Client: The target is a HEAT repeat domain-containing protein: MSCATSEAALVALDQIDRDHYADRLEAVLSDDHHAARRNALISLFKLRGEDVLDDAIGLAADPSDRVRKWAAHVLGGIDDDRARTTLEGLAMSDDSDIVALTARHARSVDPDRFRRRFAGALEEGDTLLPGEDLLNRQPTL

The starting nanobody is: EVQLVESGGGVVQPGGSLRLSCVASRIDIKYQTMAWYRQTPGNQRDWLATITSKGRTNYADSVKGRFTVSRDNAKNTVYLQMNSLRPEDTALYYCRDVENNYWGQGTLVTVSS

Co-folded model of the target and the binder:
Amino acid sequence: MSCATSEAALVALDQIDRDHYADRLEAVLSDDHHAARRNALISLFKLRGEDVLDDAIGLAADPSDRVRKWAAHVLGGIDDDRARTTLEGLAMSDDSDIVALTARHARSVDPDRFRRRFAGALEEGDTLLPGEDLLNRQPTL
Amino acid sequence: EVQLVESGGGVVQPGGSLRLSCVASRIDIKYQTMAWYRQTPGNQRDWLATITSKGRTNYADSVKGRFTVSRDNAKNTVYLQMNSLRPEDTALYYCRDVENNYWGQGTLVTVSS
Repeated sequence: MSCATSEAALVALDQIDRDHYADRLEAVLSDDHHAARRNALISLFKLRGEDVLDDAIGLAADPSDRVRKWAAHVLGGIDDDRARTTLEGLAMSDDSDIVALTARHARSVDPDRFRRRFAGALEEGDTLLPGEDLLNRQPTL
Repeated sequence: EVQLVESGGGVVQPGGSLRLSCVASRIDIKYQTMAWYRQTPGNQRDWLATITSKGRTNYADSVKGRFTVSRDNAKNTVYLQMNSLRPEDTALYYCRDVENNYWGQGTLVTVSS
């Protein structure tokens, strides 16, 4: 039987590895290419959940509508007043119809139900976020 | 209600520097994501820089390395330091509270000989 100290050490090493990966993803949030910024946000949301709130709000001002669309999607899964306020602004004022529509949809979904779908996807190691099926069936370039 | 007031614009020669300020009232910017934009006549506002409440920054390619966004939460102020200015930087510069979608009135920057 492994001692409790050995299990605690393995858990600590795994957490350090995830923290280093998250740090690298955070650097990619300012990459020159919009697809890299988008993918980094999605990956950080899978790793940190609601702790990405500040970064998701920052990317709601991104010049790429594809990044802003995913910021709206991520914000829809966060139970926080700042997320709700940001979604309202995107829904009413964003110059991209796709972003405004995505934000409107995200506002219509209960964040708690949305988060439960994220938890299931993260536990299965699935790269899909709630709503990714709809986006994959409607290809975005 | 909420007000964002930009200042620091003016006339400067190419290669020069300016620091713009955006003072907020009736909100505490400590918890806000703030951004800078600029606009030339007949065009949409162009995003330049964002600073999150935790201080993470991002820049448009056209200004990266020349412009720096920063914040002073104690003064409820956001700054845009602009270096190595070029004539194409001539524009009306706006501050934005991204979360609440409030805009300032703008401050004019003219870069010319």

Consultant: Every structure and change in binding here is predicted, not measured.

Client: Numbering each chain sequentially, binder Ser53 in CDR2 hydrogen-bonds to target Asp54 through both backbone and side chain. Does p.Ser53Asp improve or worsen binding?

Consultant: It greatly worsens predicted binding, leaving no reliable pose. The new carboxylate probably repels target Asp54. The starting design remains the baseline.

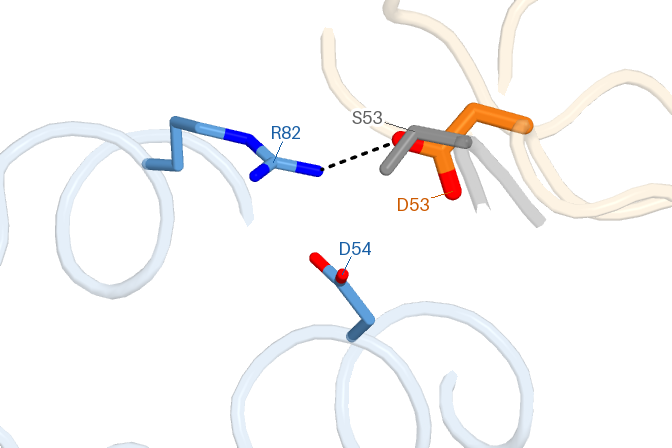
Close-up of p.Ser53Asp, with the old side chain gray, the new one orange, and target Asp54 and Arg82 blue. Each close-up shows one of several predicted models, with close polar atoms joined by dashes; only those that persist from model to model count as bonds in the text.

Client: Can I order p.Tyr31Phe/p.Thr57Asp/p.Glu99Phe without worrying about losing binding? In CDR1, Tyr31 makes a backbone hydrogen bond to target Arg82. In CDR2, Thr57 grazes target Ser30, and in CDR3, Glu99 rests against target Ile57 and salt-bridges Arg82.

Consultant: No, predicted binding drops sharply, and no convincing complex emerges. Losing the salt bridge may contribute, but the three effects can't be separated.

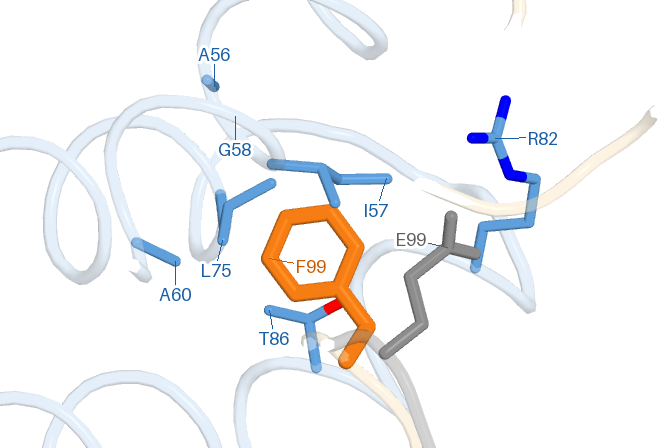
The p.Glu99Phe substitution overlaid on the baseline pose, near target Ile57, Arg82 and Thr86.

Client: Gln32 in CDR1 only brushes target Arg82. Is p.Gln32Lys a gain-of-affinity substitution?

Consultant: No, predicted affinity is essentially unchanged. Lysine makes the same marginal contact, probably too slight for its charge to matter. The baseline keeps glutamine.

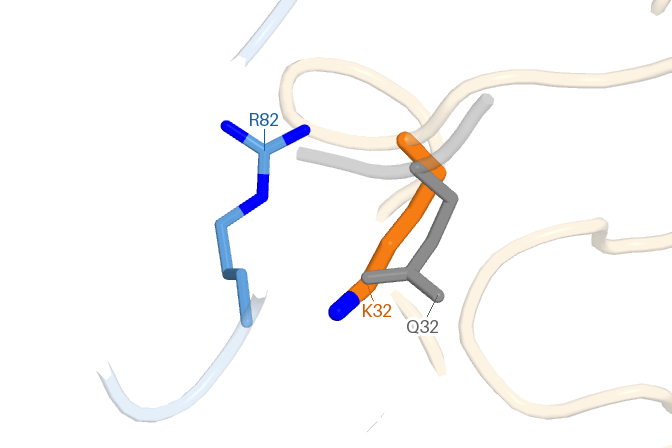
The p.Gln32Lys substitution beside target Arg82.

Client: Following p.Ser53Pro, which replaces the serine bonded to target Asp54, how does the binder compare with the baseline?

Consultant: It is predicted to bind far worse, with no dependable placement. Proline lacks a backbone NH and restricts loop shape, either of which could disrupt bonding to target Asp54.

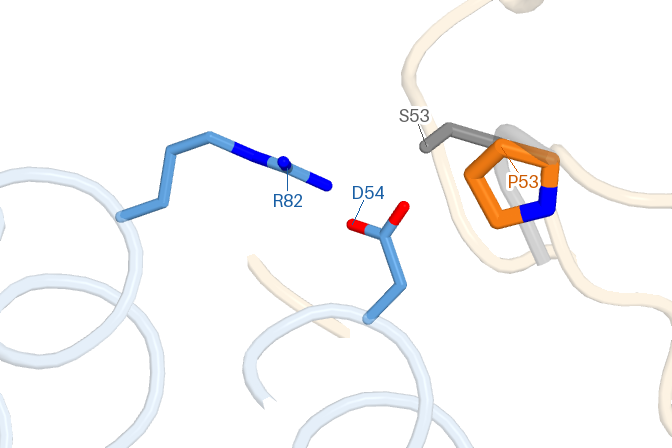
The p.Ser53Pro substitution with target Asp54 and Arg82.

Client: Binder Thr33 lies against target Ile57, binder Thr52 touches and hydrogen-bonds to target Asp54, and binder Asn58 meets target Ser30. Can you tell me whether p.Thr33Asp/p.Thr52Asp/p.Asn58Asp improves or worsens binding?

Consultant: It worsens predicted binding severely, and the pose becomes uncertain. Three added carboxylates probably suit this already acidic surface poorly, though none can be blamed individually.

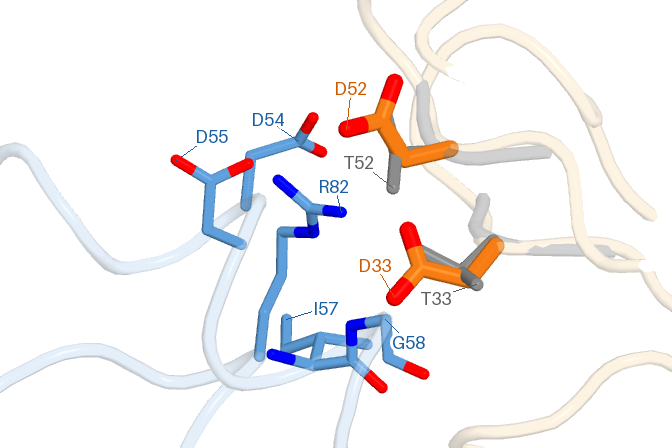
The p.Thr33Asp/p.Thr52Asp substitutions overlaid on the baseline pose, near target Asp54, Asp55 and Ile57.

Client: Does p.Tyr31Glu gain affinity? That tyrosine has the backbone hydrogen bond to target Arg82.

Consultant: Yes, predicted affinity improves. Glutamate keeps the same bond, so the contacts don't explain the gain, although longer-range attraction to the arginine is plausible. This design becomes the baseline.

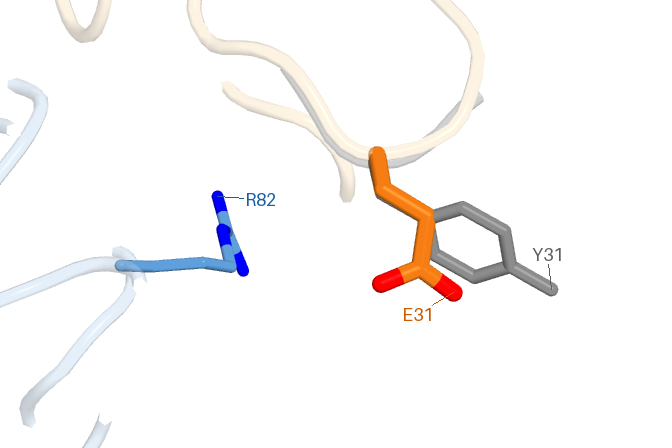
The p.Tyr31Glu substitution beside target Arg82.

Client: In this baseline, binder Asn58 touches target Ser30 and hydrogen-bonds to the backbone of target Leu29. How does p.Asn58Asp alone compare?

Consultant: It is expected to bind far worse, and no trustworthy pose remains. Aspartate is similar in size, which points to chemistry: it adds negative charge near target Asp62 and cannot donate a side-chain hydrogen bond.

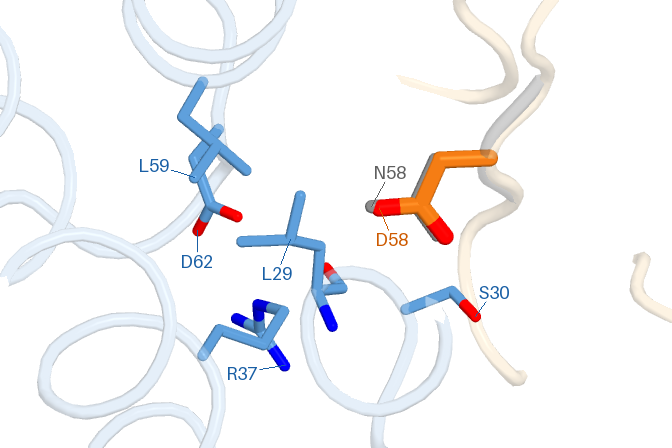
The p.Asn58Asp substitution overlaid on the baseline pose, near target Leu29, Ser30, Arg37 and Asp62.

Client: Binder Glu99 contacts target Ile57 and pairs with target Arg82. Does p.Glu99Asp help or hurt binding?

Consultant: It improves predicted binding. Aspartate keeps both interactions, while elsewhere binder Thr50 loses contact with target Gly58 and binder Asn58 loses its bond to target Leu29. The contacts offer no clear explanation, but a shorter side chain may give up less freedom on forming the salt bridge. Asp99 joins Glu31 in the baseline.

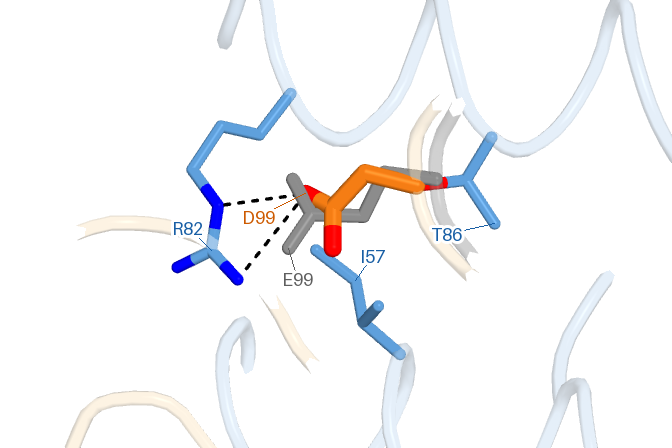
The p.Glu99Asp substitution with target Ile57, Arg82 and Thr86.

Client: Asn101 in CDR3 hydrogen-bonds to target Ser93. Can I order p.Asn101Asp without risking binding?

Consultant: No, binding is predicted to drop. The hydrogen bond survives, so the cause is unclear. Perhaps drawing a charged group partly out of water costs more than that bond repays.

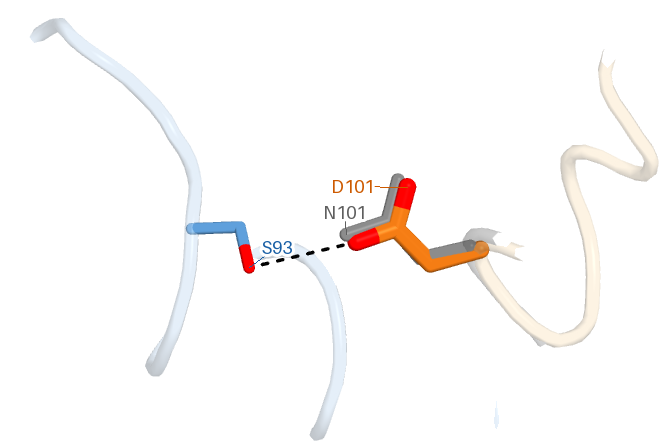
The p.Asn101Asp substitution beside target Ser93.

Client: Does p.Val98Leu/p.Asp99Gln/p.Asn101Tyr raise affinity? In CDR3, Val98 sits against target Ala60 and Ala61, Asp99 engages target Ile57 and Arg82, and Asn101 bonds to target Ser93.

Consultant: No, computed affinity falls steeply, with no well-defined complex. The design removes the charge that pairs with target Arg82 and enlarges all three side chains, so lost attraction and crowding are both plausible.

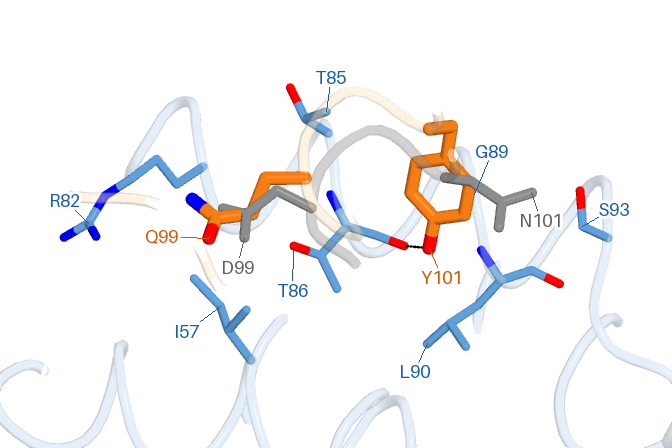
The p.Asp99Gln/p.Asn101Tyr substitutions with target Ile57, Arg82 and Ser93.

Client: Following p.Ser53Ala, how does the binder compare with the baseline, where serine's hydroxyl and backbone both bond to target Asp54?

Consultant: It is predicted to bind comparably. Alanine keeps the backbone bond, and binder Thr52 gains close contact with target Asp54. The hydroxyl appears dispensable, suggesting that aspartate and proline suffer from what they introduce. The baseline keeps serine.

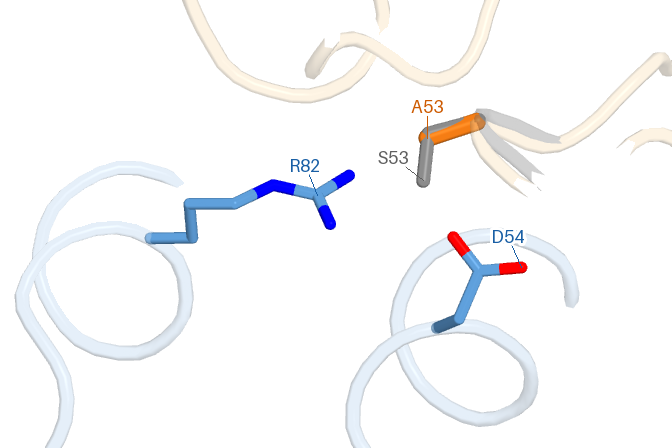
The p.Ser53Ala substitution with target Asp54 and Arg82.

Client: Arg56 in CDR2 lies against target Glu26 and Asp55, forming salt bridges with both. Does p.Arg56His improve or worsen binding?

Consultant: It greatly worsens modelled binding. Histidine makes only a hydrogen bond to target Asp55. Being shorter and mostly neutral, it probably cannot bridge these acidic residues as arginine does.

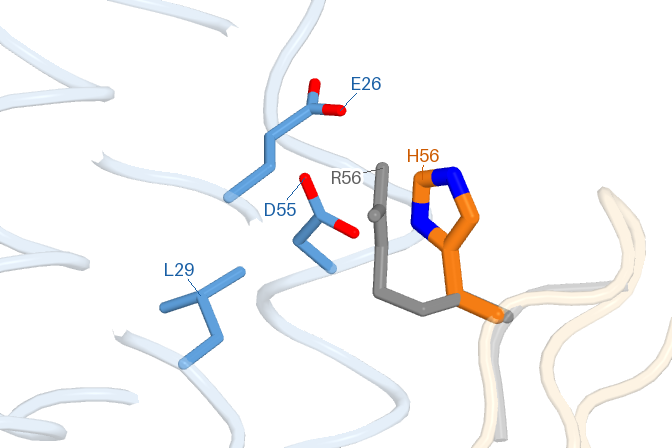
The p.Arg56His substitution with target Glu26, Leu29 and Asp55.

Client: Is p.Thr33Met safe to order, given that this CDR1 threonine rests on target Ile57?

Consultant: No, expect a large loss of binding. The binder has no reliable placement. Methionine is hydrophobic like the isoleucine, but is probably too long for the space against that helix.

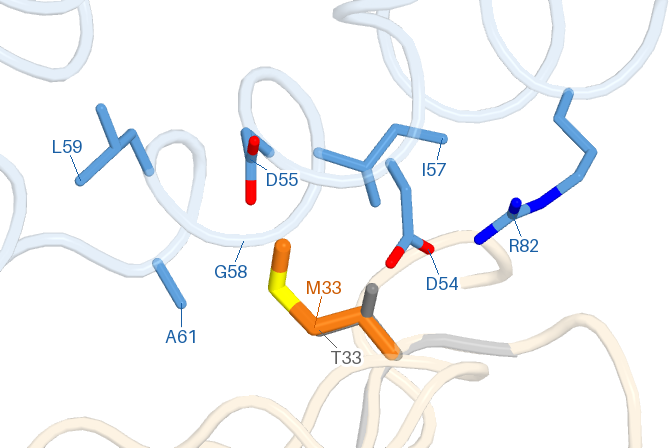
The p.Thr33Met substitution overlaid on the baseline pose, near target Asp54, Ile57 and Gly58.

Client: Is p.Glu31Ser/p.Arg56Val/p.Asn58Glu a gain-of-affinity combination? Binder Glu31 has the backbone bond to target Arg82, Arg56 bridges target Glu26 and Asp55, and Asn58 touches target Ser30.

Consultant: No, predicted affinity is much reduced, and the pose is unresolved. Valine cannot form salt bridges, and glutamate puts an acid at binder position 58. Both echo earlier single substitutions, though neither is isolated here.

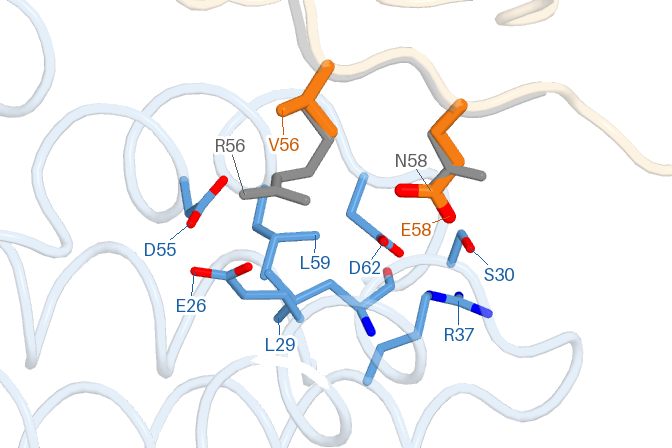
The p.Arg56Val/p.Asn58Glu substitutions overlaid on the baseline pose, near target Glu26, Ser30 and Asp55.

Client: Binder Ser53 and Lys54 both hydrogen-bond to target Asp54, with the lysine also lying against it, while binder Asn100 skims target Thr85. How does p.Ser53Arg/p.Lys54Thr/p.Asn100Ser compare with the baseline?

Consultant: It is predicted to bind far worse. Arg53 salt-bridges target Asp54 but approaches the positive target Arg82. Thr54 scarcely reaches target Asp54, and Ser100 stays peripheral. Binder Thr52 loses its hydrogen bond and Arg56 its packing against target Asp55, although binder Thr50 regains contact with target Gly58. The new salt bridge apparently cannot offset the disturbance around it.

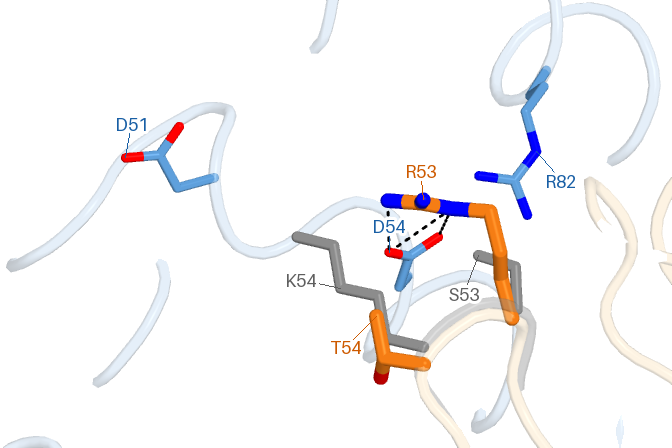
The p.Ser53Arg/p.Lys54Thr substitutions with target Asp51, Asp54 and Arg82.

Client: Binder Gln32 brushes target Arg82, Thr33 rests on target Ile57, and Ser53 bonds to target Asp54. Does p.Gln32Lys/p.Thr33Val/p.Ser53Ala improve or worsen binding?

Consultant: It improves predicted binding and becomes the baseline. Lys32 stays marginal, Ala53 keeps the backbone bond, and Val33 contacts target Gly58 as well as Ile57. Valine has threonine's shape with a methyl replacing the hydroxyl, which should suit a tight, nonpolar spot. The other two substitutions look neutral individually, so valine is the likeliest contributor, but no design tests it alone.

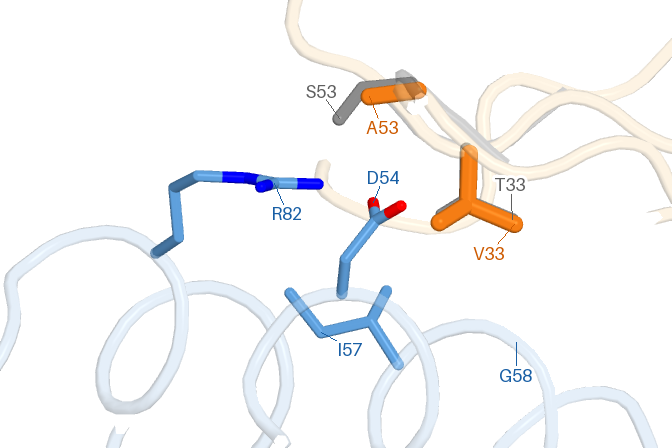
The p.Thr33Val/p.Ser53Ala substitutions with target Asp54, Ile57, Gly58 and Arg82.

Client: Which design is best overall?

Consultant: The one carrying p.Tyr31Glu/p.Gln32Lys/p.Thr33Val/p.Ser53Ala/p.Glu99Asp, which has a confidently modelled interface and is predicted to bind far better than the start. Its sequence is: EVQLVESGGGVVQPGGSLRLSCVASRIDIKEKVMAWYRQTPGNQRDWLATITAKGRTNYADSVKGRFTVSRDNAKNTVYLQMNSLRPEDTALYYCRDVDNNYWGQGTLVTVSS

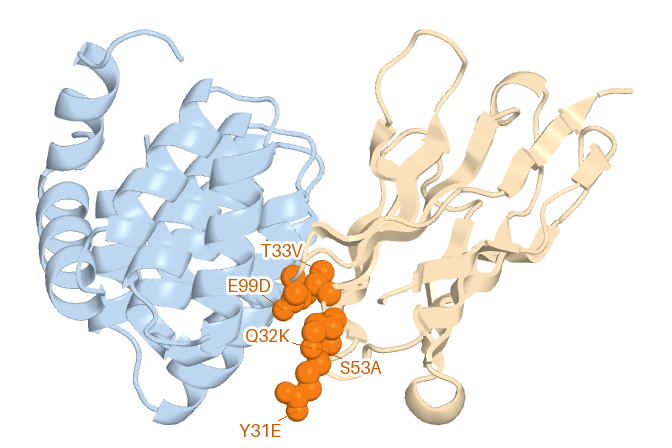
The final complex, with the target pale blue, the binder pale orange, and side chains that differ from the start as orange spheres.

Client: What does this target want from a binder?

Consultant: The predictions favor matching charge locally. In CDR2, that means a long, positive Arg56 for target Glu26 and Asp55, and hydrogen bonds to target Asp54 from Thr52 and the backbone at positions 53 and 54. Near target Arg82 they favor acids: Glu31 in CDR1 and a short, salt-bridging Asp99 in CDR3.

They also favor compact side chains against the helix: serine or alanine at binder position 53, Val33 on target Ile57 and Gly58, and Val98 on target Ala61. Neutral asparagines at binder positions 58 and 101 suit target Ser30 and Ser93. In the framework, Trp47 contacts target Pro63 and Lys64 pairs with target Asp32, which also lies near the like-charged binder Asp61, but no design tests these positions.

On the binder, the predictions argue against acids at 53, 58 and 101, proline at 53, a long side chain at 33, and giving up the arginine at 56.